Reshaping a nanobody against PagR

The target is the bacterial transcriptional repressor PagR: MMEDEGSTTRGDDTTRESPLPELDLVPMGTLCRAAECLKVMAHPQRLQIVDILMESQARQTEMTVNQIARLCGLPPHQACEHLRLLKGYNLLDSERRGRTVIYRIVDPRLPGLLTCIRRCCDIRNPQTS

The starting binder is a nanobody: QVQLVESGGGSVQAGGSLRLSCAASGVTGAILGMGWFRQAPGKQREFVAAIYEDAGVTYYADSVKGRFTITRDNAKNTMYLQMDSLKPEDTAVYYCNANIVYSDGTLERYWGQGTQVTVSS

In silico complex, binder last:
Amino acid sequence: MMEDEGSTTRGDDTTRESPLPELDLVPMGTLCRAAECLKVMAHPQRLQIVDILMESQARQTEMTVNQIARLCGLPPHQACEHLRLLKGYNLLDSERRGRTVIYRIVDPRLPGLLTCIRRCCDIRNPQTS
Amino acid sequence: QVQLVESGGGSVQAGGSLRLSCAASGVTGAILGMGWFRQAPGKQREFVAAIYEDAGVTYYADSVKGRFTITRDNAKNTMYLQMDSLKPEDTAVYYCNANIVYSDGTLERYWGQGTQVTVSS
């Protein structure tokens, strides 16, 4: 005894699930580029370097690699590695001034990232700020 | 061409208030941030305040903290500086500044013509 149904339900097999909603999604290429930026920024010393550069750039005070390293508590070669990495991802640009190199922020997404970070700290720990 | 036009300068008694505006036009790149600098006679230009997002990332010179407030209307590419509790030491020409990044990665800085603020005792 058998179940019987030798014929398939035509057309209906392709639509058993509800239709997906029409959403205005971020293109995947944009998500890939954003993920690269987020991975590079997922390091506290690189976040600190960006925070330092944002303020120094706003004040138009130039910082040497040695000054950045001192503010971060890093050996100069480690600060230099972070700066070169950030430049390699086009988050920073640099300019040689004689024997020194001056870095500056050139990615328009970085101010928004810092805003998000600062607001997150304010929400979670308002009394410690 | 990018143009920054300041307005709102003038004369006021100590303790008074002024509001400066800076409108950016002709912008084809991305504005990283905008700010105010000032220069008193015989002195170097000095930083006053800057804003990099709406109000999320702001910086102030120590001499103006608590008295000046910088804000930005991104829809109009216009920045404002509310100056309260003005002191004679605030007397200067105030310059608007914008940092703009273009698609080729170049960063350009633009300056307005300046607006005079005079605070008398």

The site takes in the target's helical residues Met54 to Arg59, neighbouring Gln60, and a strand, loop and helix running from Arg104 to Arg119. Nanobody numbering is sequential along the chain. Nothing here was made or tested: structures and binding effects alike are computed. Each variant swaps residues in the incumbent, the best design so far, and is compared with it.

A30N replaces the binder's CDR1 Ala30, which rests on target Pro108. Is binding lost with this swap? Prediction: No, it is preserved, and the incumbent stays. Asn30 keeps the contact, although binder Tyr52 and Glu53 lose hydrogen bonds to the target backbone. Position 30 seems to tolerate a small polar group.

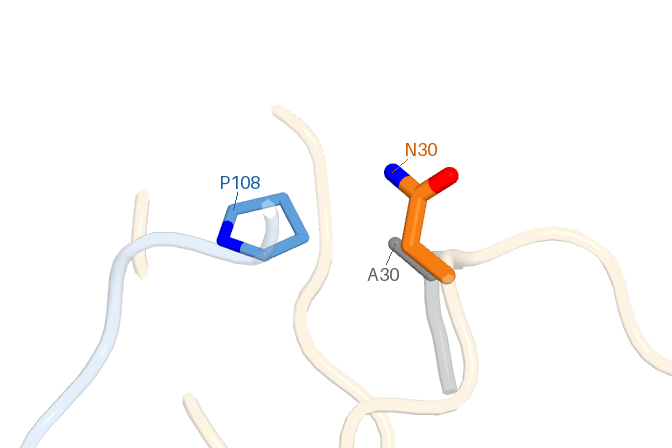
A30N beside target Pro108, with the old side chain gray, the new one orange and target residues blue. Each close-up shows one of several predicted models, with close polar atoms joined by dashes; the text follows the consensus of the predictions, so the two can differ.

Y52R and Y59F alter CDR2, and N97D alters CDR3. Tyr52 lies against target Met54, Ala58 and Pro111 and hydrogen-bonds to Ala58's backbone, Tyr59 covers target Met54, Glu55 and Ala58, and Asn97 hydrogen-bonds to target Gln60. Do these swaps make the nanobody bind better? Prediction: No, it binds far worse. No reliable pose emerges. Arginine may suit the largely nonpolar patch poorly, but the swaps cannot be separated.

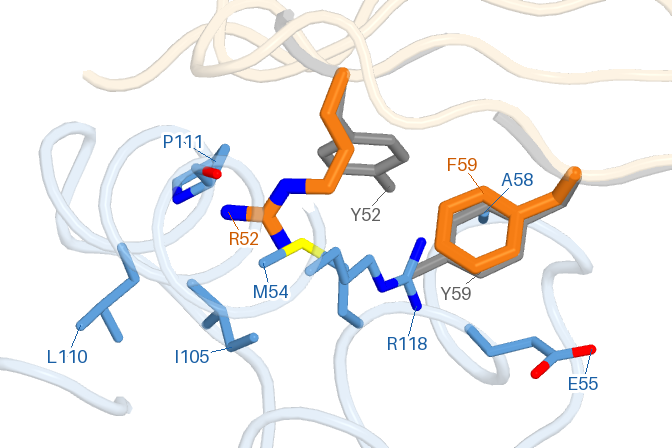
Y52R and Y59F overlaid on the incumbent's pose, near target Met54, Glu55, Ala58 and Pro111.

V57A, N97R and R109F come together. CDR2's Val57 touches target Leu114, Thr115 and Arg118, while CDR3's Asn97 and Arg109 meet target Gln60. Do they impair binding? Prediction: Yes, severely. The binder has no dependable placement. Crowding around Gln60 is a possible cause, though an untested one.

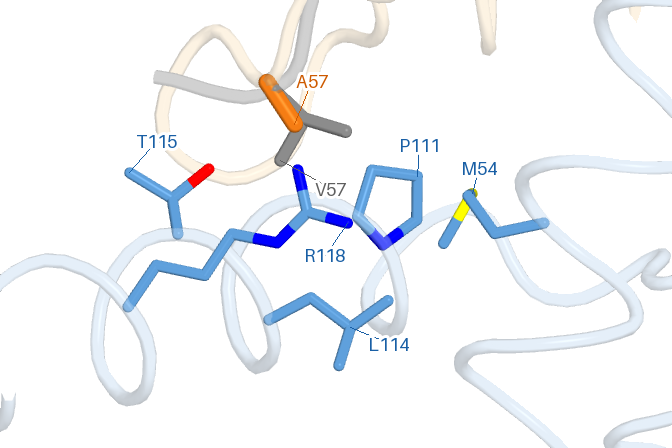
V57A overlaid on the incumbent's pose, near target Leu114, Thr115 and Arg118.

Y52H changes only the tyrosine lying on target Met54, Ala58 and Pro111. Does it make the binder stickier? Prediction: No, far less sticky. It yields no convincing complex. Histidine's smaller, more polar ring probably fills this hydrophobic patch less well.

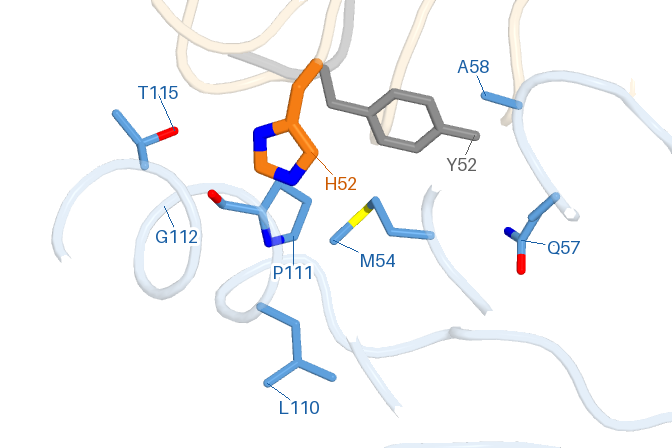
Y52H overlaid on the incumbent's pose, near target Met54, Ala58 and Pro111.

N99Q lengthens CDR3's Asn99, which only grazes target Gln57. Is binding lost? Prediction: No, it is gained, and this variant becomes the incumbent. Gln99 hydrogen-bonds to Gln57, presumably because an extra methylene brings its amide within reach. Binder Tyr52 and Arg109 gain hydrogen bonds to the backbone of target Met54 and Gln57 respectively, while binder Asn97 loses its bond to Gln60.

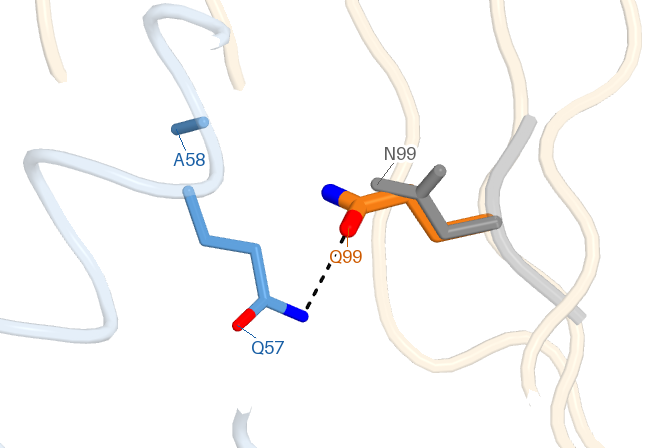
N99Q beside target Gln57 and Ala58.

V57M is combined with V101F and R109N in CDR3. Val57 now touches target Met54, Thr115 and Arg118, Val101 touches target Val106, and binder Arg109 meets target Gln57 and Gln60. Does this variant bind better? Prediction: No, it binds worse. Met57 adds target Leu114, Phe101 adds target Pro108, and Asn109 hydrogen-bonds to Gln60. However, binder Ala30 and Leu32 lose contacts, and Tyr52 loses its bond to Met54. Added bulk may be displacing neighbours.

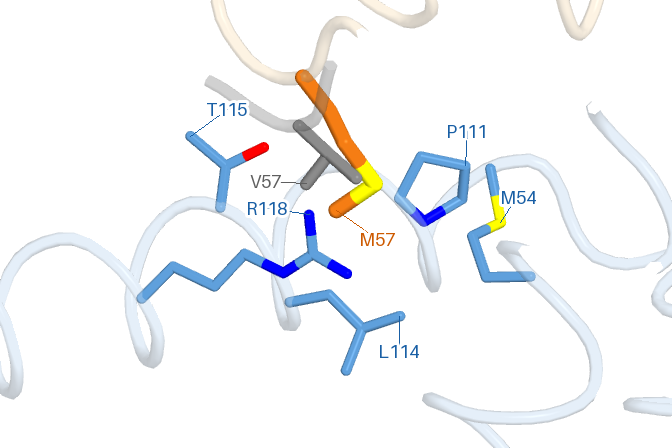
V57M among target Met54, Leu114, Thr115 and Arg118.

Q99T replaces the glutamine that hydrogen-bonds to target Gln57. Does it impair binding? Prediction: Yes, binding is impaired. Thr99 makes no lasting contact, and framework Phe37 leaves target Arg59. Like asparagine, threonine is probably too short.

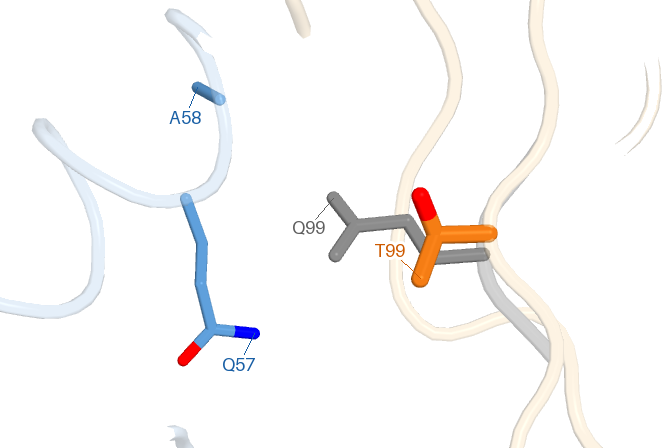
Q99T beside target Gln57 and Ala58.

E53S shortens CDR2's Glu53, which lies against target Pro111 and Gly112. Is the binder stickier? Prediction: No, about equally sticky, so Glu53 stays. Ser53 falls out of contact while binder Ala55 picks up Pro111, suggesting that the glutamate's packing is replaceable.

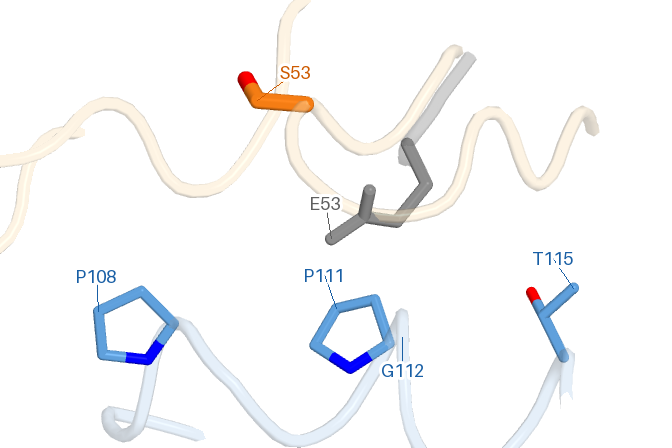
E53S near target Pro111, Gly112 and Thr115.

Y52F and Y59I remove the hydroxyl that sits by the backbone of target Met54 and Ala58, where Tyr52 hydrogen-bonds, and the ring covering target Met54, Glu55 and Ala58. Is binding lost? Prediction: Yes, it declines sharply. Phe52 retains the packing without the hydrogen bonds, and Ile59 touches only Glu55. Either loss could be responsible.

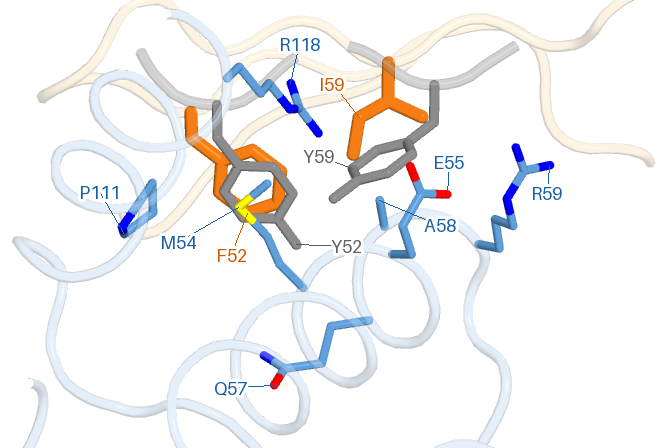
Y52F and Y59I near target Met54, Glu55, Ala58 and Pro111.

A50P, V57I and V101Y change CDR2's Ala50, on target Ala58; Val57, on target Met54, Thr115 and Arg118; and Val101, on target Val106. Does binding go up? Prediction: No, it is far worse. No trustworthy pose is found. Proline could distort the strand entering CDR2, but no swap is isolated.

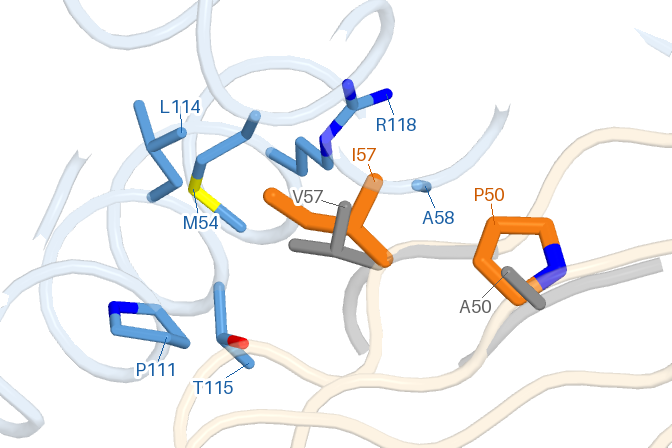
V57I and A50P overlaid on the incumbent's pose, near target Met54, Ala58, Thr115 and Arg118.

V57P alone replaces that same valine, on target Met54, Thr115 and Arg118. Does it impair binding? Prediction: No, it improves binding and is carried forward. Pro57 sits against target Pro111 and Arg118, and the backbone of binder Gly56 gains a hydrogen bond to Thr115. Proline restricts backbone rotation and may hold CDR2 in a suitable shape.

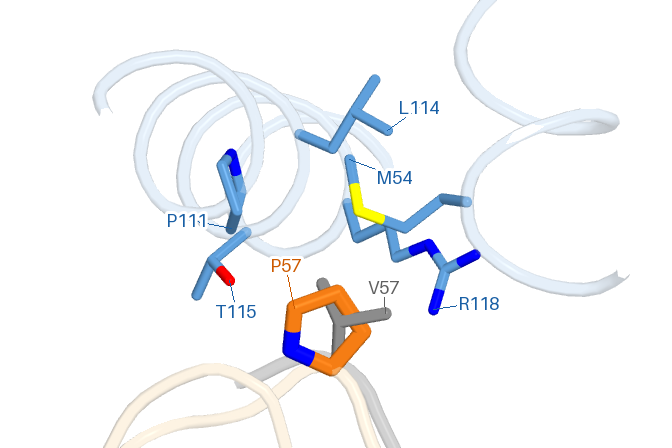
V57P among target Met54, Pro111, Thr115 and Arg118.

A30T changes the alanine on target Pro108, and G105R changes a CDR3 glycine that just brushes target Asp93 and Val106. Is this variant stickier? Prediction: Yes, stickier, and both swaps are kept. Thr30 stays on Pro108. Arg105 lies along Val106, hydrogen-bonds to its backbone and forms a salt bridge with target Asp107. Charge pairing is a plausible explanation, though neither swap is tried alone.

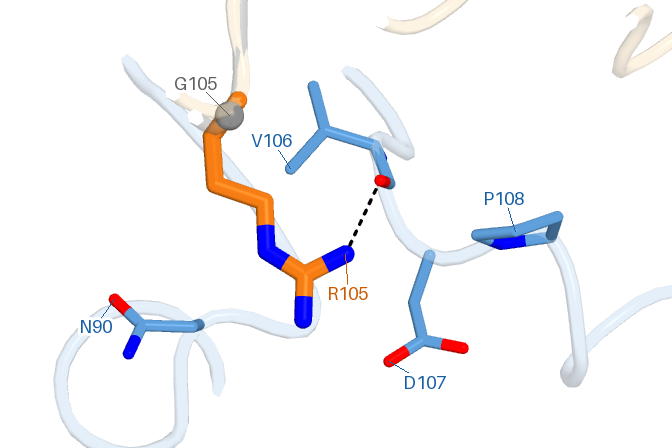
G105R beside target Val106, Asp107 and Pro108.

G33N, A55G and R109Q span the CDRs. Gly33 has no stable contact, Ala55 skims target Thr115, and binder Arg109 leans on target Gln60. Is binding lost? Prediction: No, it is gained, and all three join the incumbent. Asn33 only grazes target Ala58, Gly55's backbone hydrogen-bonds to target Arg119, and Gln109 hydrogen-bonds to Gln60. Binder Glu53 gains a bond to Thr115, while Tyr52 loses its bond to Ala58. Better polar pairing may account for the shared gain.

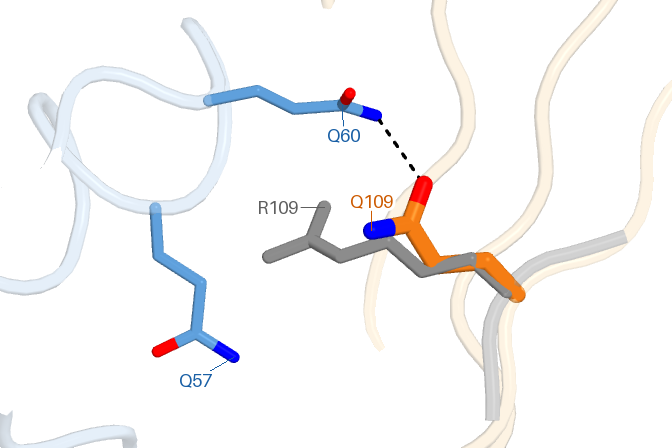
R109Q beside target Gln57 and Gln60.

D54V replaces CDR2's Asp54, in marginal contact with target Arg119. Does it bind better? Prediction: No, binding stays about the same, and Asp54 remains. Val54 makes no persistent contact, so this position probably contributes little.

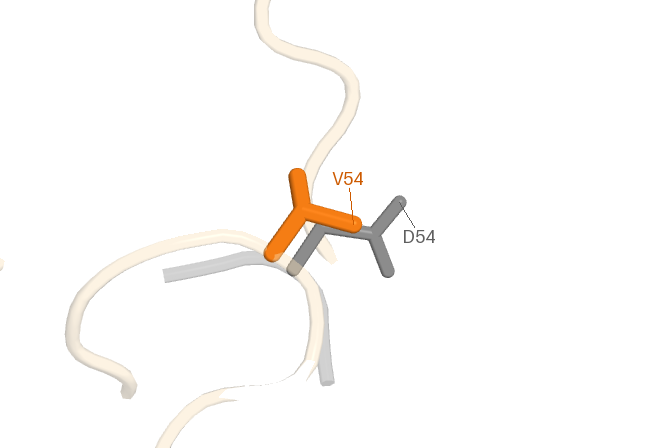
D54V, with no target residue close enough to be drawn.

G55P, Y59D and V101Y come together. Gly55's backbone bonds to target Arg119, and Val101 touches target Val106 and Pro108. Tyr59 covers target Met54, Glu55 and Ala58 and now hydrogen-bonds to target Arg118. Is binding impaired? Prediction: Yes, badly. The complex has no credible arrangement. Aspartate could repel Glu55, and proline could strain a turn suited to glycine, but the cause is unresolved.

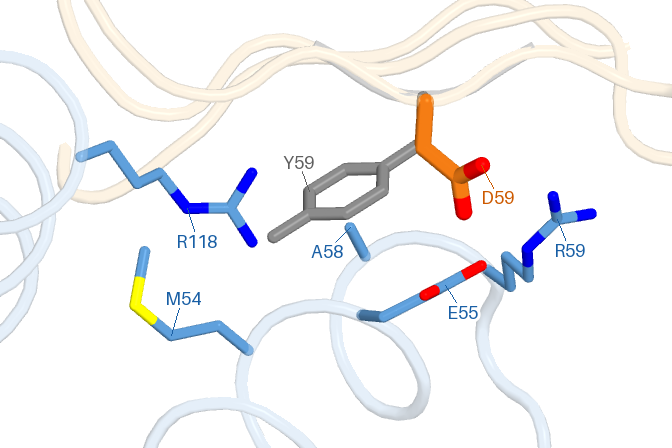
Y59D overlaid on the incumbent's pose, near target Met54, Glu55, Ala58 and Arg118.

A50Y enlarges the alanine on target Ala58, while Y59H shrinks the tyrosine spanning target Met54, Glu55, Ala58 and Arg118. Is the binder stickier? Prediction: No, much less sticky. Tyr50 reaches target Glu55, Ala58 and Arg59, but His59 scarcely meets the target, and binder Glu53, Gly55 and Tyr60 lose hydrogen bonds. The bulky ring may wedge CDR2 away, or histidine may be a poor stand-in.

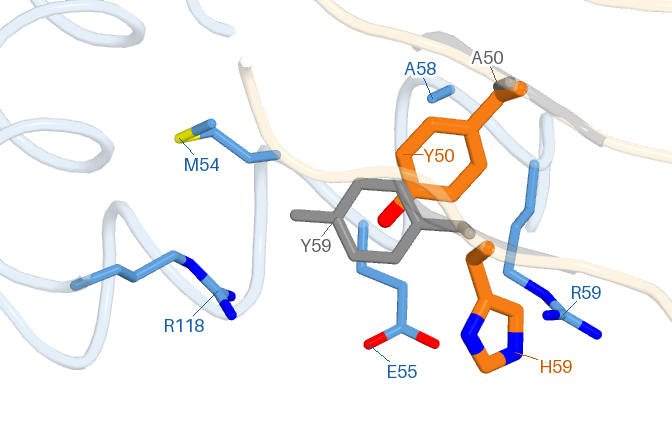
Y59H and A50Y near target Met54, Glu55, Ala58 and Arg59.

L32K replaces CDR1's Leu32, which nestles against target Ile105 and Pro111. Is binding lost? Prediction: Yes, it falls steeply. No reliable pose remains. Placing a charge against these nonpolar side chains is probably costly.

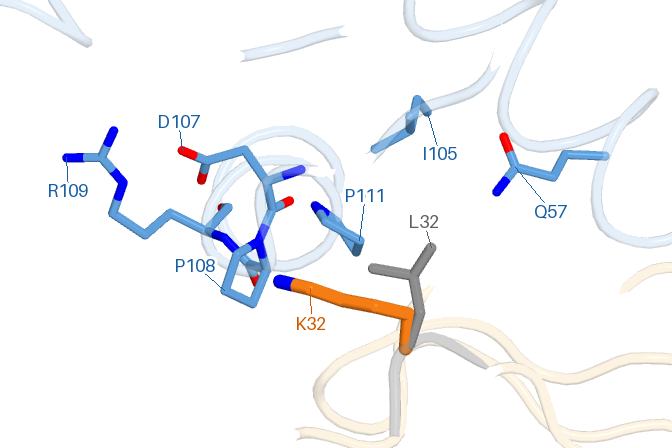
L32K overlaid on the incumbent's pose, near target Ile105, Arg109 and Pro111.

The best design carries A30T, G33N, A55G, V57P, N99Q, G105R and R109Q. It is predicted to bind far better than the start, with a confidently modelled interface: QVQLVESGGGSVQAGGSLRLSCAASGVTGTILNMGWFRQAPGKQREFVAAIYEDGGPTYYADSVKGRFTITRDNAKNTMYLQMDSLKPEDTAVYYCNAQIVYSDRTLEQYWGQGTQVTVSS

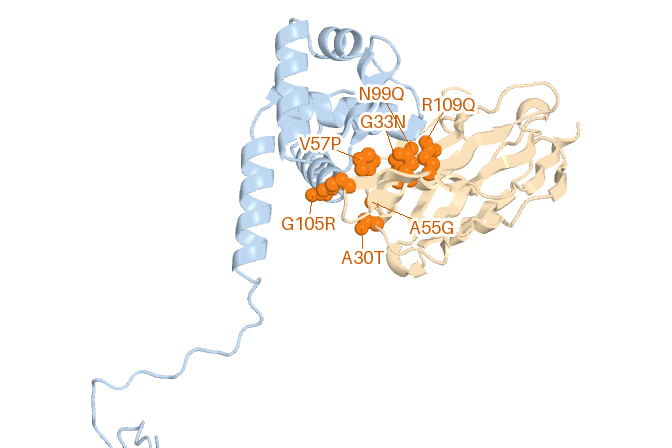
The final complex, target pale blue and binder pale orange, with side chains that differ from the start as orange spheres.

The predictions favor a hydrophobic centre with well-placed polar groups around it. Binder Leu32 supplies a nonpolar side chain for target Ile105 and Pro111, and binder Tyr52 supplies a large ring and hydroxyl for target Met54, Ala58 and Pro111. Tyr59 also looks worth keeping, since every variant replacing it fares far worse, though always alongside other swaps. Proline at binder position 57 and a glutamine at 99 long enough to reach target Gln57 each improve predicted binding alone. Binder Arg105 facing target Asp107, Gln109 facing target Gln60, and Gly55 near target Arg119 are favored only as parts of combinations. Binder positions 30, 53 and 54 appear more forgiving.

The predictions argue against lysine at binder position 32, a smaller, more polar ring at 52, and short side chains at 99. More tentatively, they discourage bulk at 50 and 101, where added contacts come in variants that lose others.